# Nanobody substitutions against a putative glutathione S-transferase from Mycosphaerellaceae

The target was a protein related to putative glutathione S-transferase, from Mycosphaerellaceae: MSGQAILYDLSHKGPEPNTCWSPNVWKTRLILNYKKIPYTSQFIDHPNIASTLSSLNITPNPSPPPGSSPAPKPSPYTLPAIKLPNGTSLQDSAAIAPKLEETCPEPSLHLETGLHEQVGKLIGGIAMPMLKVIYPAIARNIIKEEYLDSWLAGKEPKLGMSMQEFEASGGESAWKAAEPGFVALKEFLASNKKDKGPFILGSQVCYGDFIIAALLESVRIIGDGLFERFVGYDEQLRELHEACGEWFVDNK

The binder was a nanobody, and the starting design was: QVQLQESGGGLVQAGGSLRLSCAASGITSGSYVMAWYRQTPGKQRERIAIILTSGYTDYVDSVKGRFTISRDDAKNTMYLQMNSLIPEDTAVYYCNLYRRGKISYETFWGRGTQVTVSS

All structures and outcomes below were computed: each effect was read from the interface a structure prediction model proposed, and none has been tested at the bench. Residues are numbered sequentially along each chain.

## S31D/Y98F

The first candidate changed S31 in CDR1 to aspartate and Y98 in CDR3 to phenylalanine. Together, the substitutions were expected to reduce affinity relative to the incumbent, the best design so far, which was kept. In the incumbent, S31 made only slight contact with target E242, while the Y98 side chain hydrogen-bonded to the backbone of E242 and packed on G245 and E246. The model gave no dependable placement for the variant, so its new contacts cannot be read. One likely factor is charge, since D31 would put an acid near the acidic E242.

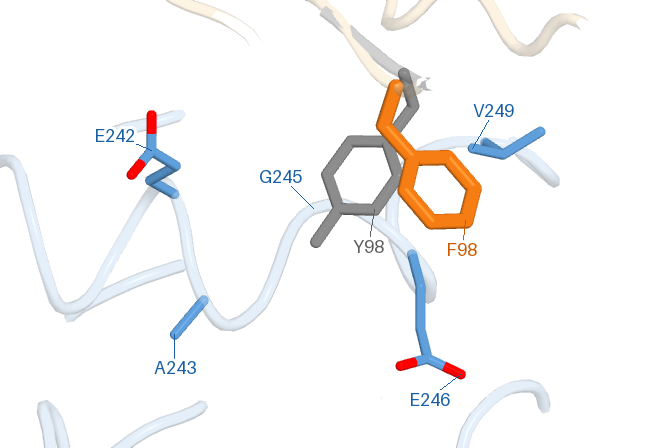
Close-up of Y98F laid onto the earlier design's pose, with the old side chain in gray, the new one in orange and target residues E242, A243, G245, E246 and V249 in blue. Each close-up shows one of several predicted models, with close polar atoms joined by dashes; the description keeps to bonds found in a majority of the models.

## V33K/Y98R

This candidate placed lysine at V33 in CDR1 and arginine at Y98. It was expected to hurt binding, and the incumbent stayed. V33 had packed on target E242, beside the Y98 contacts with E242, G245 and E246. Positive charges near these acids might have seemed favorable, yet the model found no reliable arrangement. Replacing two uncharged packing side chains at once probably cost more than any new charge pairing returned.

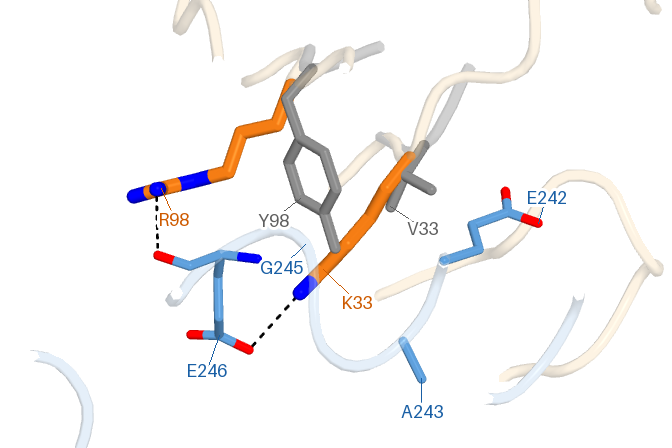
Close-up of Y98R and V33K, with target residues E242, A243, G245 and E246.

## Y98T/T107N

Here Y98 became threonine and T107, also in CDR3, became asparagine. The pair was expected to reduce affinity, leaving the incumbent in place. Y98 had supplied packing on target G245 and E246 plus its hydrogen bond to the E242 backbone; T107 had packed on V249. No trustworthy pose emerged for the replacements. Threonine is much smaller than tyrosine, so lost contact area is a plausible cause, although the effect of T107N was not isolated.

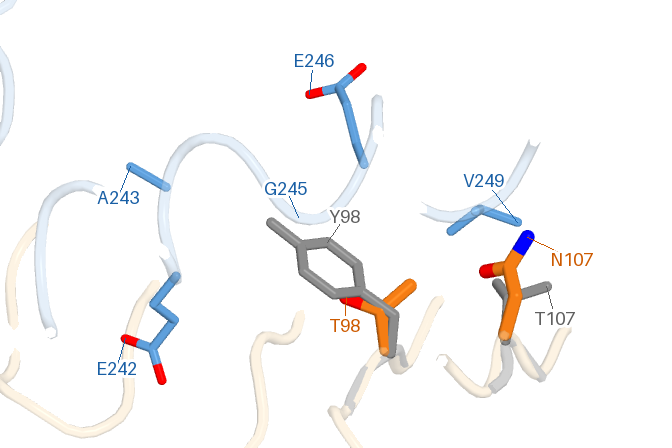
Close-up of Y98T and T107N laid onto the earlier design's pose, with target residues E242, A243, G245, E246 and V249.

## Y98V/G101S

Y98 was replaced by valine and G101, further along CDR3, by serine. The candidate was expected to hurt, and the incumbent was retained. G101 had contributed a backbone hydrogen bond to target R220, while Y98 had covered G245 and E246. The variant's placement was too uncertain to show which of these contacts survived. Valine is apolar but short, and may have filled the space left by tyrosine poorly.

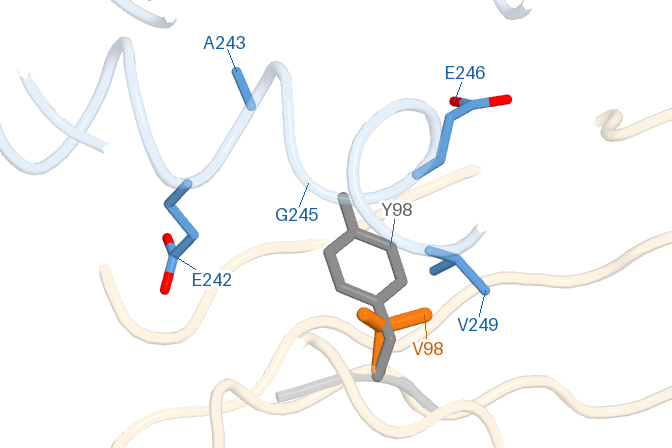
Close-up of Y98V laid onto the earlier design's pose, with target residues E242, A243, G245, E246 and V249.

## Y98S/S104D/Y105F

Three CDR3 residues changed together: Y98 to serine, S104 to aspartate and Y105 to phenylalanine. Affinity was expected to fall, so the incumbent did not change. S104 had hydrogen-bonded to target E16 and N251. Y105 had hydrogen-bonded to H241 and packed on H241, G245, F248 and V249. The new contacts could not be resolved. An acid at 104 would probably be repelled by E16, but the three effects cannot be separated.

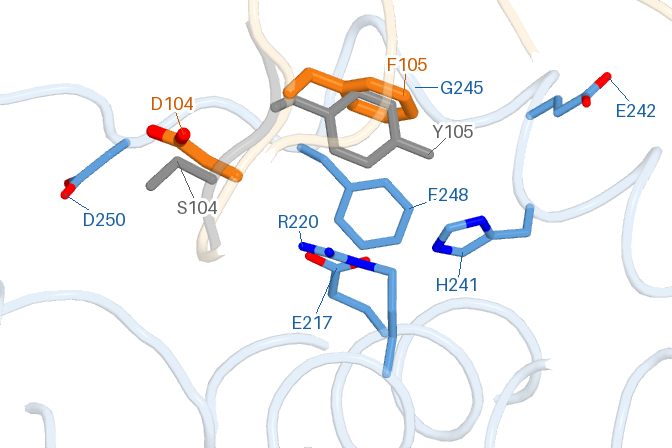
Close-up of Y105F and S104D, with target residues E217, R220, H241, E242, G245, F248 and D250.

## Y56S/I103E/Y105W

This candidate combined serine at Y56 in CDR2 with glutamate at I103 and tryptophan at Y105 in CDR3. It was expected to reduce affinity and was not carried forward. Y56 had packed on target K196, G197 and P198 and hydrogen-bonded to S203; I103 had packed on P15 and made a backbone hydrogen bond to R220. The prediction left the new arrangement unsettled. The likeliest liability is I103E, which put a charge where an apolar side chain had packed.

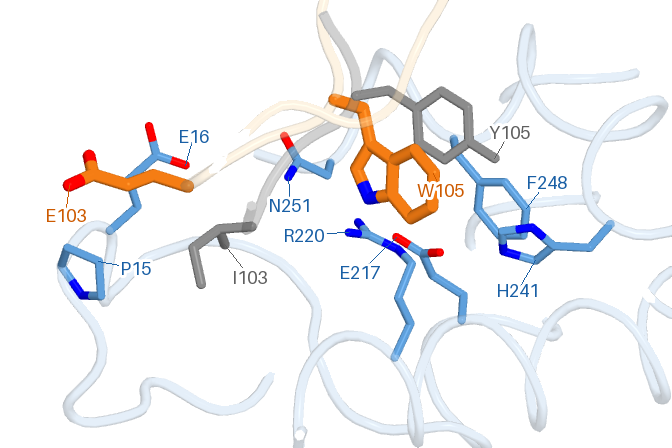
Close-up of Y105W and I103E laid onto the earlier design's pose, with target residues P15, E16, E217, R220, H241, F248 and N251.

## T53K/G101Q/Y105W

T53 in CDR2 became lysine, G101 became glutamine and Y105 again became tryptophan. The combination was expected to hurt, and the incumbent held. T53 had hydrogen-bonded to target E242 through both its backbone and its side chain, and the G101 backbone had bonded to R220. None of the replacements could be placed with assurance. Glutamine is far bulkier than glycine and may not have fitted at 101, though the trial did not isolate it.

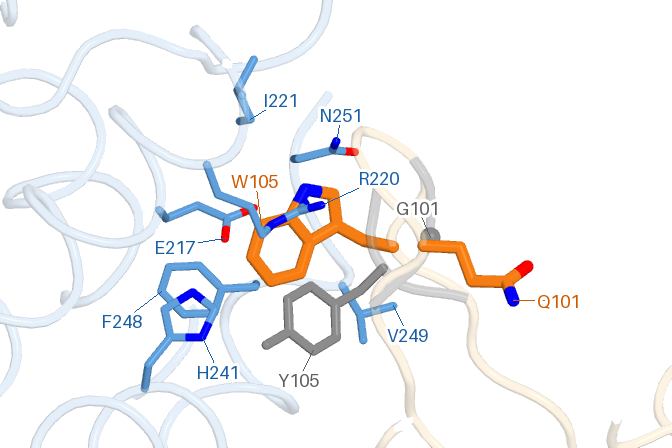
Close-up of Y105W and G101Q laid onto the earlier design's pose, with target residues E217, R220, I221, H241, F248, V249 and N251.

## Y98L/R100P/Y105W

Three CDR3 substitutions were made: Y98 to leucine, R100 to proline and Y105 to tryptophan. This set was expected to enhance affinity by a large margin, and it became the incumbent. L98 gave up the hydrogen bond to the E242 backbone but packed on target G245, E246 and V249. R100 had packed on R220, F227 and H241 with R238 close by; P100 kept only R220. W105 retained the packing on H241, G245, F248 and V249, and added packing and a hydrogen bond to E217. L52 in CDR2 also gained contact with E242. Removing a positive charge from the neighborhood of R220 and R238 may have helped, but credit belongs to the set, since Y105W had also appeared in weaker candidates.

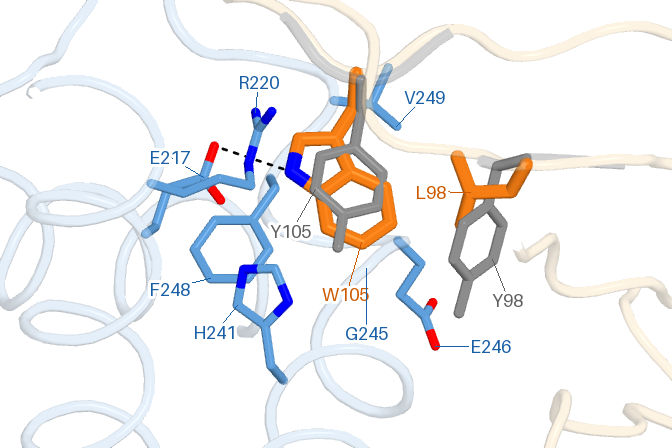
Close-up of Y105W and Y98L, with target residues E217, R220, H241, G245, E246, F248 and V249.

## P100E/S104D

Starting from the new incumbent, P100 became glutamate and S104 aspartate. The change was expected to reduce affinity, and the incumbent was kept. The binder shifted to a different pose: E100 formed a salt bridge with target K186, while D104 made only marginal contact with K196. In the incumbent, S104 had hydrogen-bonded to E16 through both backbone and side chain. Repulsion between D104 and E16 may have disfavored the earlier placement, and the new salt bridge did not compensate.

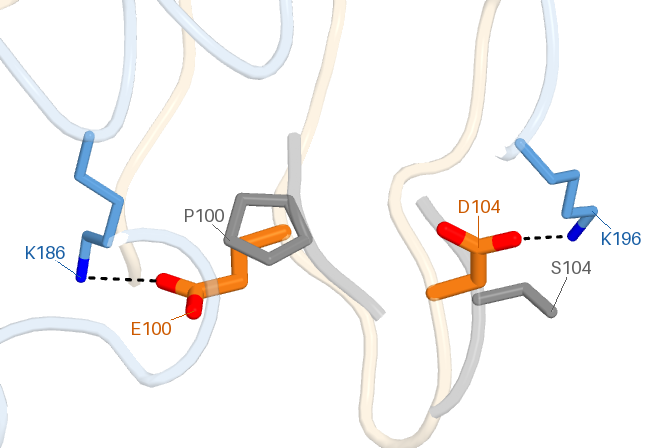
Close-up of S104D and P100E, with the old binder laid onto the new pose and target residues K186 and K196.

## L52K/Y56I

Two CDR2 residues changed, L52 to lysine and Y56 to isoleucine. The candidate was expected to hurt, so the incumbent remained. K52 gained a salt bridge with target E246 and still packed on A243, but lost the leucine's contacts with P198 and E242. I56 packed on P198 and S203 without tyrosine's hydrogen bond to S203, and neighboring S54 lost its hydrogen bond to E239. The added charge pairing probably did not repay these losses.

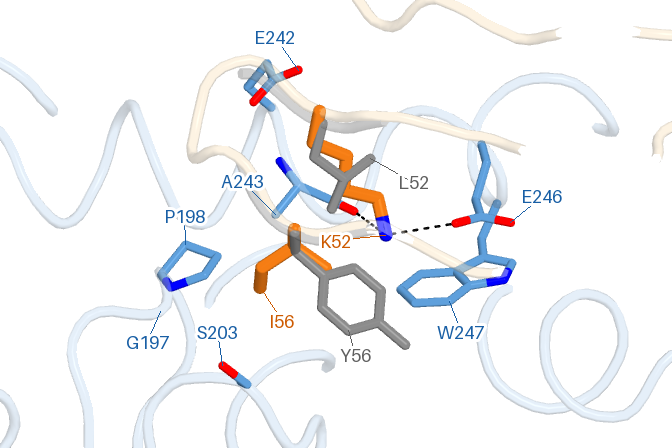
Close-up of Y56I and L52K, with the old binder laid onto the new pose and target residues G197, P198, S203, E242, A243, E246 and W247.

## S54Y/G101V/I103V

This candidate carried tyrosine at S54 in CDR2 and valine at both G101 and I103 in CDR3. It was expected to reduce affinity severely, and the incumbent stood. S54 had hydrogen-bonded to and packed on target E239; I103 had packed on E16 and I221, with backbone hydrogen bonds to R220 from both 101 and 103. No dependable replacement contacts were predicted. Added bulk at 54 and 101 is a reasonable suspect, but the shares are unknown.

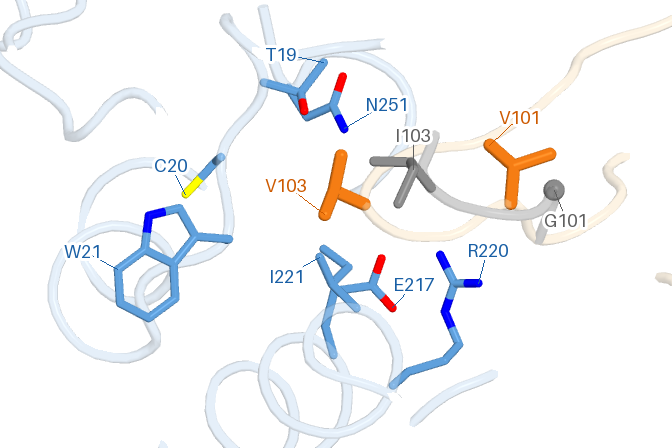
Close-up of I103V and G101V laid onto the earlier design's pose, with target residues T19, C20, W21, E217, R220, I221 and N251.

## I103V/S104G

I103 became valine and S104 glycine. A loss of affinity was expected, and the incumbent was unchanged. V103 still packed on target E16, but lost I221 and the backbone hydrogen bond to R220. G104 made its own backbone hydrogen bond to R220 and lost both of serine's bonds to E16. The smaller side chains probably anchored this stretch less well: valine is shorter than isoleucine, and glycine has no hydroxyl.

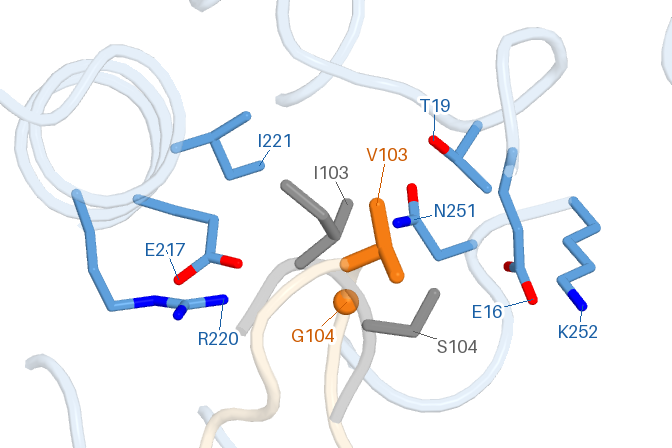
Close-up of I103V and S104G, with target residues E16, T19, E217, R220, I221, N251 and K252.

## L98P/S104T

In CDR3, L98 was changed to proline and S104 to threonine. The pair was expected to hurt binding badly, and the incumbent was retained. P98 kept only a faint contact with target V249, where L98 had packed on G245, E246 and V249. T104 packed on T19 and N251 but lost the hydrogen bonds to E16. Losing leucine's apolar packing probably mattered, though S104T may have contributed too.

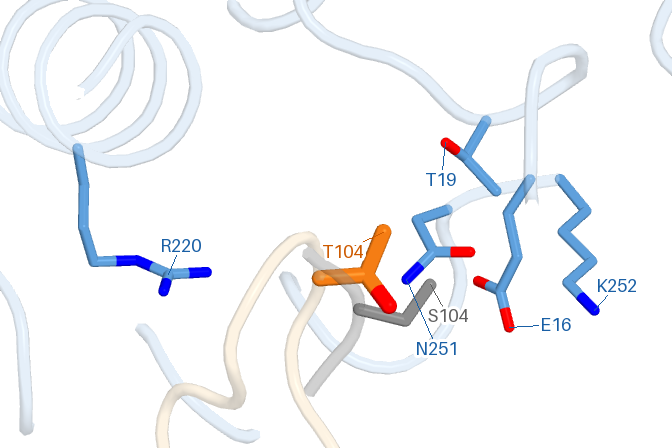
Close-up of S104T, with target residues E16, T19, R220, N251 and K252.

## G30S/P100Y

G30 in CDR1 became serine and P100 in CDR3 became tyrosine. The substitutions were expected to help, and this design became the incumbent. Position 30 had no steady target contact before or after. Y100, by contrast, packed on target R220, F227 and H241 and hydrogen-bonded to H241, where P100 had reached only R220. L98 lost its packing on E246. The larger aromatic side chain is the more likely source of the gain, although G30S was not tested apart from it.

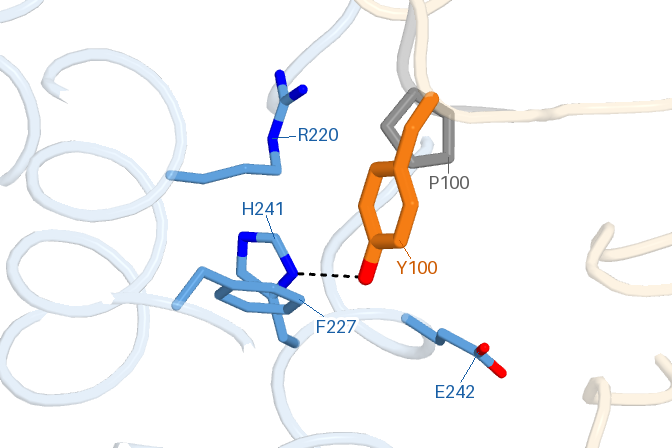
Close-up of P100Y, with target residues R220, F227, H241 and E242.

## T53D/Y56I/Y100F

T53 became aspartate, Y56 isoleucine and Y100 phenylalanine. The result was expected to be a large drop in affinity, and the incumbent was kept. T53 had hydrogen-bonded to target E242, Y56 had packed on G197 and P198, and Y100 had hydrogen-bonded to H241. The variant's contacts remained undefined. D53 would likely be repelled by E242; Y100F also removed a hydroxyl, but its separate cost is unknown.

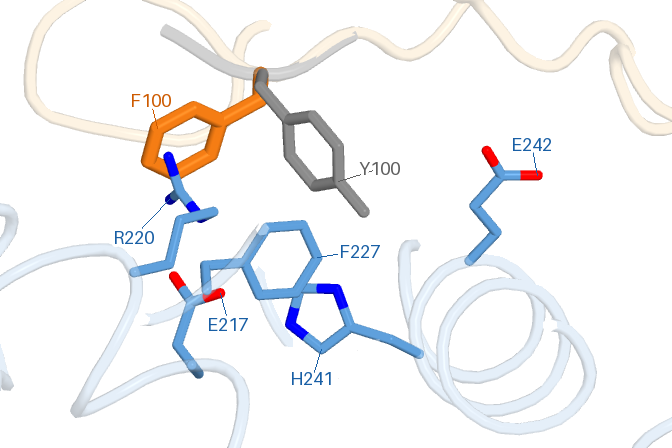
Close-up of Y100F laid onto the earlier design's pose, with target residues E217, R220, F227, H241 and E242.

## Y56S/T107N

Y56 in CDR2 became serine and T107 in CDR3 asparagine. The pair was expected to enhance affinity, and it replaced the incumbent. S56 exchanged tyrosine's packing on target G197 and P198 for a hydrogen bond to E239, while N107 still packed on V249. Elsewhere, Y37 gained packing on E246, Q44 on K36, and the R47 side chain a hydrogen bond to the A243 backbone; L52 lost P198 and A243. The smaller, polar S56 may have allowed a better fit, but both substitutions had also appeared in weaker candidates with other partners.

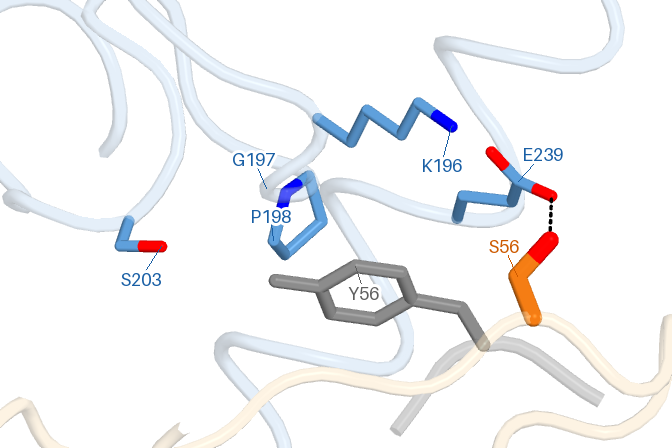
Close-up of Y56S, with target residues K196, G197, P198, S203 and E239.

## The best design

The Y56S/T107N candidate was the best overall, and its predicted improvement over the starting design was large. It carried G30S, Y56S, Y98L, Y100Y's predecessor changes resolved as R100Y, Y105W and T107N: QVQLQESGGGLVQAGGSLRLSCAASGITSSSYVMAWYRQTPGKQRERIAIILTSGSTDYVDSVKGRFTISRDDAKNTMYLQMNSLIPEDTAVYYCNLLRYGKISWENFWGRGTQVTVSS

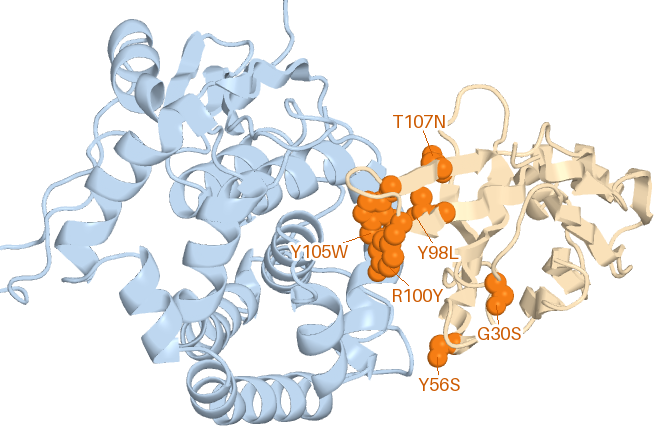
The whole final complex, with the target in pale blue, the binder in pale orange and the side chains that differ from the start as orange spheres.

## What this target wants from a binder

The predictions favor a CDR3 that covers the target's helices with uncharged side chains. At 98, leucine belonged to the best designs; phenylalanine, valine, threonine, serine, arginine and proline all appeared in weaker ones, always with other changes. At 100, tyrosine is favored for its reach to R220, F227 and H241, and glutamate is best avoided. Tryptophan at 105 suits the surface formed by E217, H241, G245 and F248, but only in the right company.

Isoleucine at 103 and serine at 104 are worth keeping, as every candidate that altered them was predicted to be weaker. Acid at 104, near E16, looks especially risky. Glycine at 101 also seems best left alone, though it was never tested singly.

Around E239, E242 and E246, the predictions favor R47 for its salt bridge, L52 for packing, and T53 and S54 for hydrogen bonds. Adding acids here is unwise, and adding lysine did not help either. Position 56 accepts serine in the best design, while isoleucine appeared only in weaker ones. Asparagine at 107 is tolerated there too, but its own contribution remains unresolved.